The target is a VRR-NUC domain-containing protein from Thermaceae, possibly a single domain of it.

Target sequence: MPGAMDIHSFRRRLAEAMSEAEIQQGIVRYLRATGWVVLEIKGNARRGGTVFQTKGIPDLYAVRKGRSLWLEVKRPGQRPRPEQEALHERLRQEGCEVHVIDGVEALERLL

Starting nanobody, numbered sequentially rather than by an antibody scheme: DVQLQASGGGSVQAGGSLRLSCVASQNPLFIVLVGWYRQVPGSQRERVALIYEYVTLYAGSVEGRFTISRDNAKNSIYLQMNNLKPEDSAVYYCRALSFRDYWGQGTQVTVSS

Backbone model:
Amino acid sequence: MPGAMDIHSFRRRLAEAMSEAEIQQGIVRYLRATGWVVLEIKGNARRGGTVFQTKGIPDLYAVRKGRSLWLEVKRPGQRPRPEQEALHERLRQEGCEVHVIDGVEALERLL
Amino acid sequence: DVQLQASGGGSVQAGGSLRLSCVASQNPLFIVLVGWYRQVPGSQRERVALIYEYVTLYAGSVEGRFTISRDNAKNSIYLQMNNLKPEDSAVYYCRALSFRDYWGQGTQVTVSS
């Protein structure tokens, strides 16, 4: 297509249009509408607590019919931080599904 | 070349309604994102409403009052604006992101108290 932008420029335009939190909201809505139980992992320190103390925990945990997914949400073109990558790899070594996604289209390709 | 034509602006008293339309001159392929933005002179253009994939997003200041919609058969994007307030006064621009980043020329909305 004449005048078409490359994939890097396209992803940058998407990242400029929406925040990571807004992309996550869309993913959560889609998963719940399609029957998944979704746990949103917030950086909430409930009280010296262990919840969310582990660095690099993915943003979402989704479960449906025996399948579970750890999902890390990023703006298009962004990558997980090193502590996130380290934990993701460890979780995969234990047999978990861990995926980095930037929208519902990317999520649909997993399902 | 695809061009977006925004229309439907005008003057209205606070509490009134307007419906903005944005028509593509040709059918752009693979539209990923459509939206409405607004700008007052001297300020940055701000996002008002956006459709991306299966999700519709609104600026907090317009949620519950504005509704974005899309009619693919007519190559059109709409913004229904209800319960308008003076702070909604701005030039409104439509956007379609596909292989290229298309913007309309804008349509003025003026809300008087």

Every structure and binding effect here is a computer prediction, and none has been measured.

## Candidate 1: L57F and F99L

We begin with L57F in the nanobody's CDR2 and F99L in CDR3, and predicted binding stays about level. The new F57 rests against target M18 and E22, as the leucine does, and also reaches Q25. Binder position 99 keeps its hydrogen bond to target M5, which joins two backbones and so needs no particular side chain. Nearby contacts come and go, perhaps cancelling out. The starting design remains the parent sequence, the one we build on.

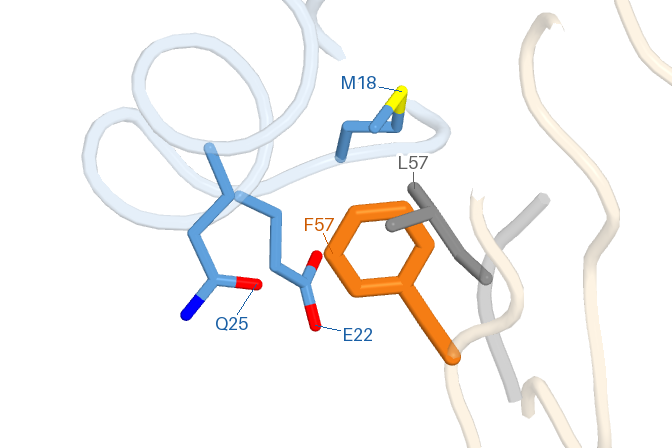
L57F beside target M18, E22 and Q25, with the old side chain gray, the new one orange and target residues blue. Each close-up shows one of several predicted models, with close polar atoms joined by dashes; some don't hold up in repeat predictions, and the text doesn't count them.

## Candidate 2: Y54L and T56N

With two CDR2 swaps, Y54L and T56N, the candidate underperforms in silico. In the parent, Y54 lies against target Y30 and V104, while T56 only grazes target R29. The variant cannot be placed reliably, so we have no new contacts to read. Losing the broad tyrosine ring is a plausible cause, though the asparagine may contribute. We keep neither swap.

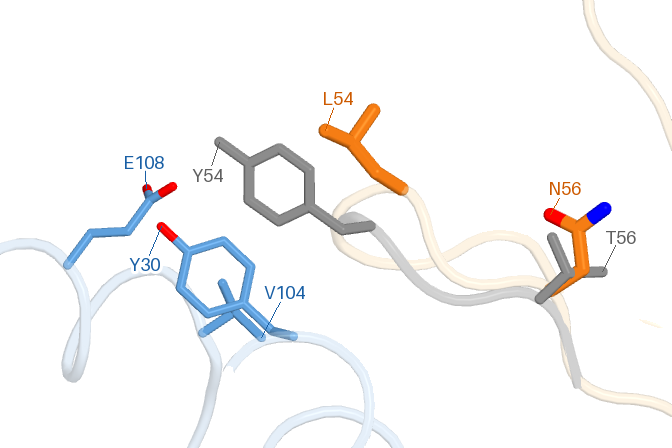
Y54L and T56N laid onto the parent's pose, near target Y30, V104 and E108.

## Candidate 3: Y52L and L97Y

Pairing Y52L in CDR2 with L97Y in CDR3 is predicted to weaken binding. Both original residues cover hydrophobic surface: Y52 meets target L14 and M18, and L97 sits among target F10, R13 and L14. The variant has no trustworthy binding geometry. The smaller residue may leave a gap, or the larger may crowd its neighbors, and the parent stays.

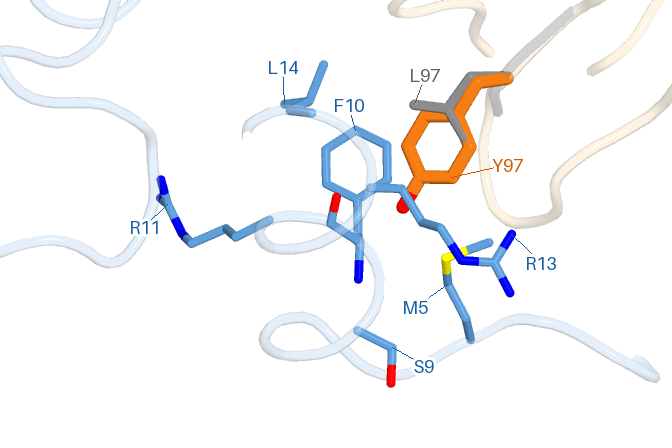
L97Y overlaid on the parent's pose, among target M5, F10, R13 and L14.

## Candidate 4: V32L, L33Y and Y52I

Here V32L and L33Y in CDR1 join Y52I in CDR2, and the trio comes out behind in the prediction. The parent's V32 touches target F10, and its L33 just brushes target L14 and A17. Again the placement is uncertain. Both candidates that remove the binder's Y52 ring lose ground, which suggests it matters, but each carries other swaps too. All three swaps are dropped.

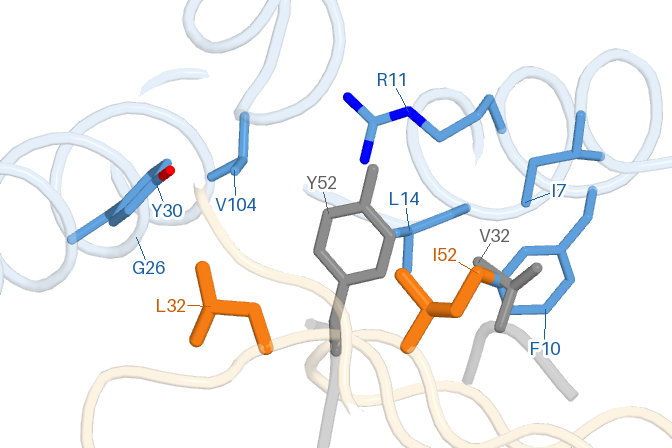
Y52I and V32L, with target F10, L14, Y30 and V104 among the residues shown.

## Candidate 5: E53W

A single CDR2 swap, E53W, outperforms the parent in silico by a wide margin. The original glutamate hydrogen-bonds to the backbone of target V104 and E105, but it also holds a negative charge close to the acidic E105 side chain. Tryptophan removes that charge, lies against target Y30 and V104, and hydrogen-bonds to E105.

The binder's neighboring residues adjust. Y52 gains packing and a backbone hydrogen bond at target V104, which Y54 gives up, and V32 reaches target E105. The likely lesson is that a patch mixing hydrophobic and acidic groups suits a large ring that can also donate a hydrogen bond. This becomes the parent sequence.

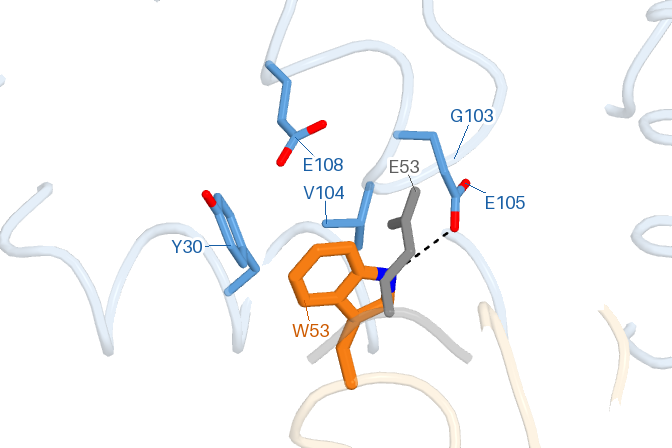
E53W beside target Y30, V104, E105 and E108.

## Candidate 6: Y54L and L97F

Combining Y54L with L97F is expected to hurt badly. In this parent, Y54 sits against target Y30 and A33, and L97 against target F10 and R13. No dependable pose emerges for the variant. Leucine at binder position 54 and a ring at 97 have each now appeared in two losing candidates, though never alone, so we cannot divide the blame. Both are set aside.

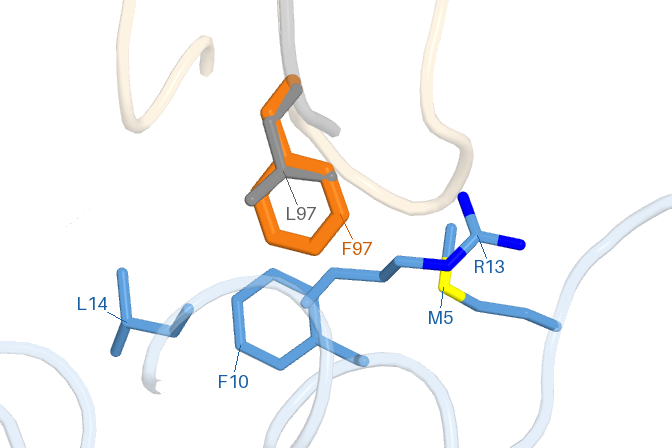
L97F placed on the parent's pose, near target M5, F10, R13 and L14.

## Candidate 7: L33V

Shortening one CDR1 side chain, L33V, comes out behind in the prediction. The leucine makes only light contact with target L14, A17 and M18, and valine retains just the touch on L14. The binder's L57 also loses its packing on target M18. Even a marginal contact may therefore help to fill out a hydrophobic patch, and we keep L33.

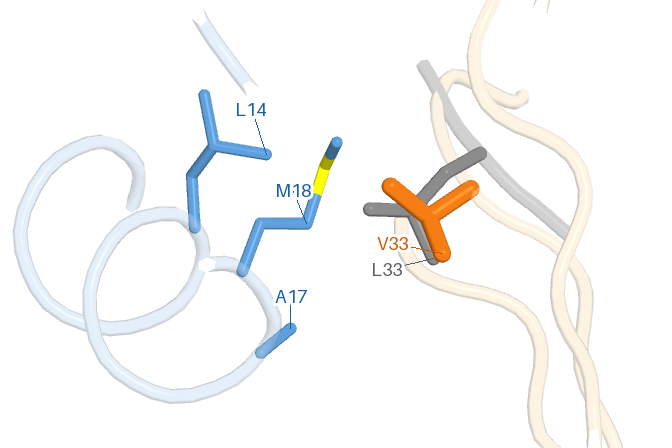
L33V facing target L14, A17 and M18.

## Candidate 8: Y54F

Y54F removes just a hydroxyl group from CDR2, and is predicted to weaken binding sharply. The phenylalanine still lies against target Y30 and A33. The losses appear elsewhere: binder V32 leaves target E105, binder W53 leaves target Y30, and binder L57 leaves target E22.

The hydroxyl may help position the loop, but we see no hydrogen bond from it to the target, so the contacts do not fully explain a drop this large. Tyrosine stays, and a ring alone seems insufficient here.

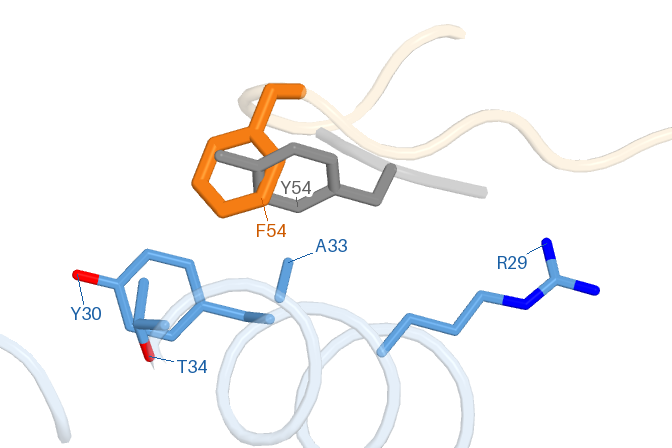
Y54F next to target R29, Y30, A33 and T34.

## Candidate 9: L57Y and R95L

Next come L57Y in CDR2 and R95L in CDR3, which together underperform heavily in silico. The parent's L57 covers target M18 and E22, and its R95 sits near another positive charge, target R13. Removing that repulsion looks sensible, yet the variant has no credible placement. The arginine might support its own loop, or the tyrosine might fit poorly. The parent is unchanged.

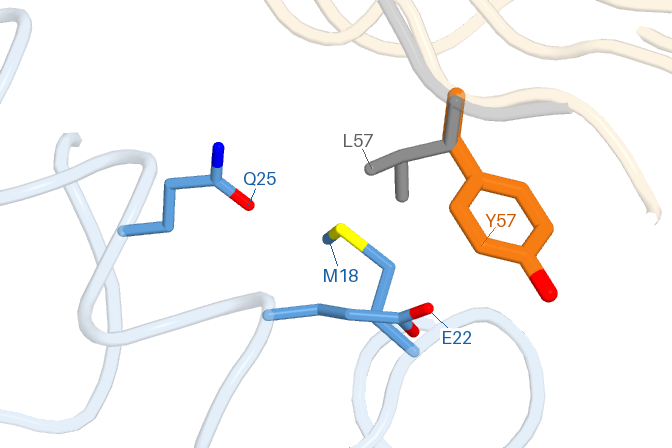
L57Y superimposed on the parent's pose, by target M18, E22 and Q25.

## Candidate 10: V32R and D101L

V32R in CDR1 with D101L in CDR3 falls far behind in the prediction. The parent's V32 touches target F10 and E105, while its D101 both rests against target R13 and forms a salt bridge with it. Leucine cannot make that charge pair, and a long, charged arginine may sit badly beside the F10 ring. These remain inferences, since the variant's pose is unresolved, and neither swap is kept.

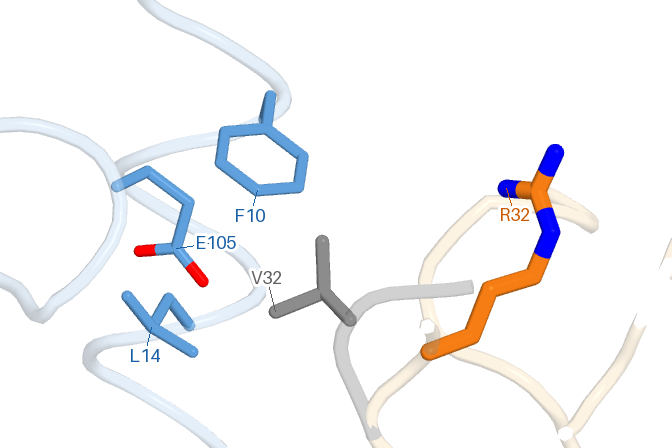
V32R set onto the parent's pose, near target F10, L14 and E105.

## Candidate 11: L57F

On its own, L57F makes no appreciable difference to predicted binding. As before, the ring adds target Q25 to the contacts with M18 and E22, while binder Y52 loses its packing on target E105. Phenylalanine appears to be tolerated, but an extra contact need not be an improvement. The parent keeps its leucine.

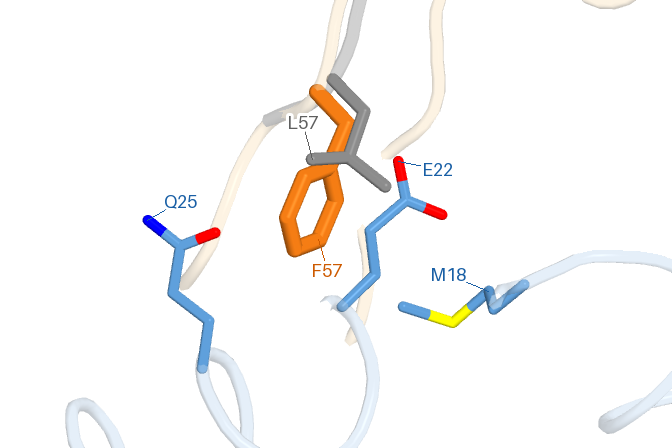
L57F alongside target M18, E22 and Q25.

## Candidate 12: F99I and D101W

Two CDR3 swaps, F99I and D101W, are expected to hurt. In the parent, F99 touches target A4 and shares a backbone hydrogen bond with target M5, and D101 pairs with target R13. The variant binds in a different modelled pose, where I99 meets target E108 and W101 finds no consistent partner. Losing the salt bridge may release the loop, which would fit the earlier candidate containing D101L, although neither isolates that position. We discard both swaps.

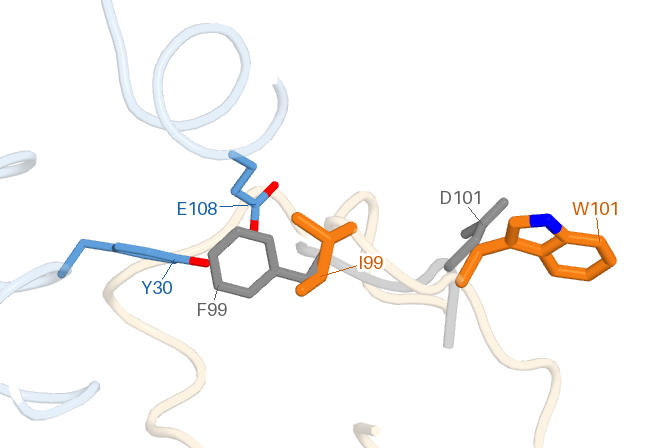
F99I and D101W with target Y30 and E108, the old binder laid onto the new pose.

## Candidate 13: V55A, L57F and S98A

This candidate combines V55A and L57F in CDR2 with S98A in CDR3, and is predicted to strengthen binding greatly. Binder position 55 goes from touching target Q25 and R29 to touching only R29, while F57 adds Q25 to its contacts with target M18 and E22. Binder position 98 skims target M5 and F10 both before and after.

Since L57F alone is neutral on this parent, the gain seems to need at least one alanine. Perhaps the smaller A55 makes room for the ring beside target Q25, but the contacts do not settle it. All three swaps enter the parent sequence.

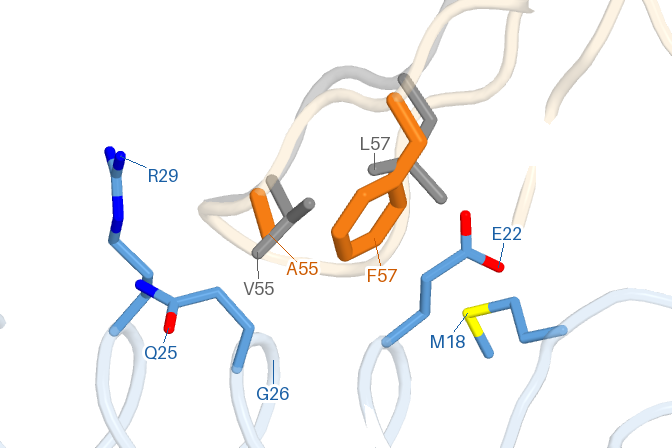
L57F and V55A against target M18, E22, Q25, G26 and R29.

## Candidate 14: W53E and A55S

With W53E and A55S in CDR2, the design underperforms in silico. The parent's W53 covers target Y30, V104 and E108 and hydrogen-bonds to E105. Glutamate keeps the Y30 and V104 contacts, but loses that bond and puts its charge near the acidic E108. S55 only brushes target R29, where alanine packs. Binder Y52 also loses its hydrogen bond to target E105, and binder Y54 its contact with R29.

The result agrees with the earlier gain from E53W, although serine may share the cost. We retain W53 and A55.

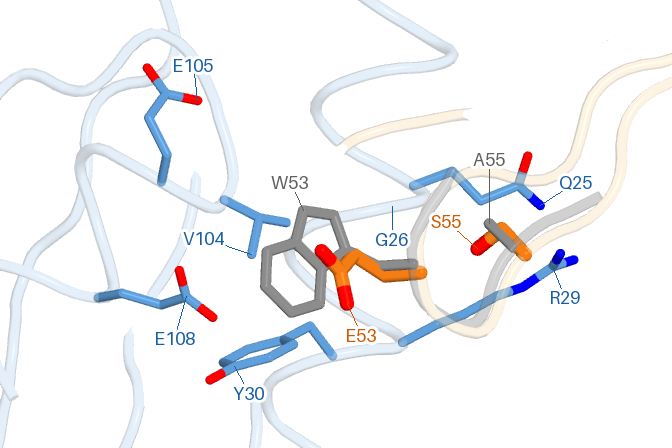
W53E and A55S near target Q25, R29, Y30, V104, E105 and E108.

## Candidate 15: V32P and R100G

V32P in CDR1 together with R100G in CDR3 comes out ahead in the prediction. Proline keeps the contact with target F10 and gives up the one with E105. Glycine only grazes target G3 and M5, where arginine rests against G3, and binder L50 loses target M18.

The contacts thin out, so they do not explain the gain. Proline might steady its loop, or glycine might let CDR3 settle more comfortably. Both swaps are carried into the parent sequence.

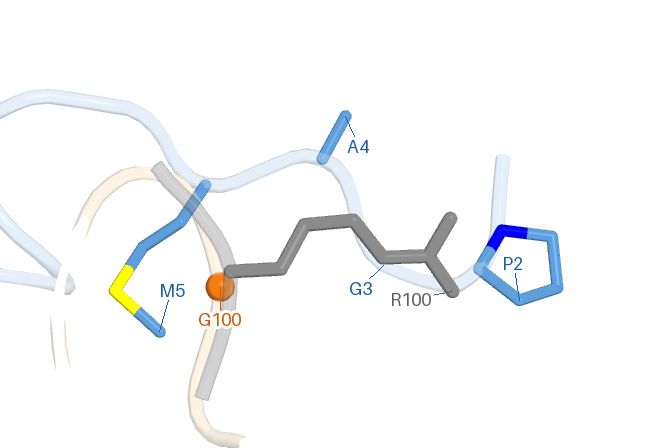
R100G beside target P2, G3, A4 and M5.

## Candidate 16: F57Q, L97Q and F99M

Making F57Q in CDR2 with L97Q and F99M in CDR3 is expected to hurt severely. The parent's F57 covers target M18, E22 and Q25, its L97 meets target M5, F10 and R13, and its F99 bonds to the M5 backbone. The variant cannot be positioned with any certainty. Putting polar glutamines at two hydrophobic contact points is a likely cause, though methionine's part is unknown. None is kept.

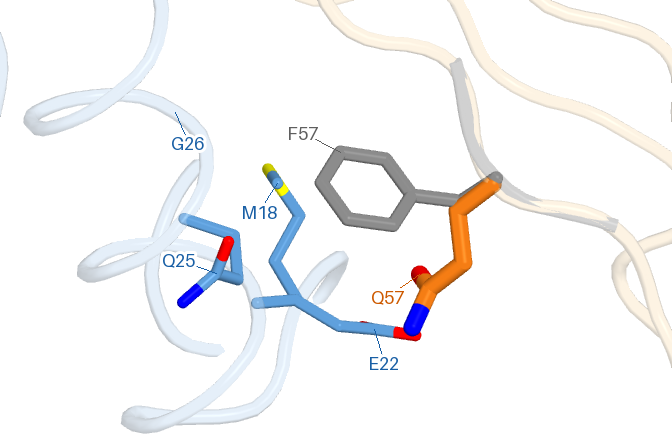
F57Q laid onto the parent's pose, near target M18, E22, Q25 and G26.

## What this target wants

The best design overall is candidate 15, carrying V32P, E53W, V55A, L57F, S98A and R100G. It far outperforms the start in silico, with a confidently predicted interface.

Its sequence: DVQLQASGGGSVQAGGSLRLSCVASQNPLFIPLVGWYRQVPGSQRERVALIYWYATFYAGSVEGRFTISRDNAKNSIYLQMNNLKPEDSAVYYCRALAFGDYWGQGTQVTVSS

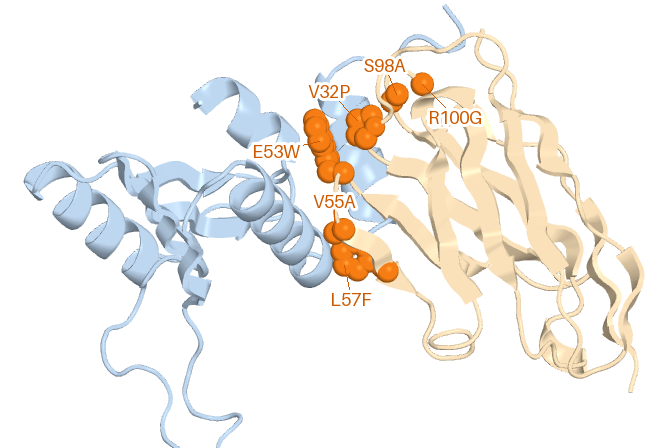
The whole final complex, with the target pale blue, the binder pale orange and the side chains that differ from the start as orange spheres.

The predictions favor an aromatic CDR2. Binder Y52 spans target L14, M18, G26, V104 and E105, hydrogen-bonding to the last two. Binder W53 covers target Y30, V104 and E108 and bonds to E105, while Y54 meets target Y30 and A33. Single swaps support tryptophan over glutamate at 53 and tyrosine over phenylalanine at 54. A small A55 with F57 appears to suit the target stretch from M18 to R29.

Around target F10, the favored binder residues are compact and nonpolar, P32 and L97, with L33 preferred to valine nearby. The binder's F99 backbone holds target M5. Two salt bridges persist, binder D101 with target R13 and framework R47 with target E22, though R47 is never varied.

The predictions argue against an acid at binder position 53, dropping the hydroxyl at 54 and shortening 33. More tentatively, because these swaps come only in groups, they also disfavor replacing binder Y52, R95 or D101, putting a ring at 97, and placing glutamine at 57 or 97.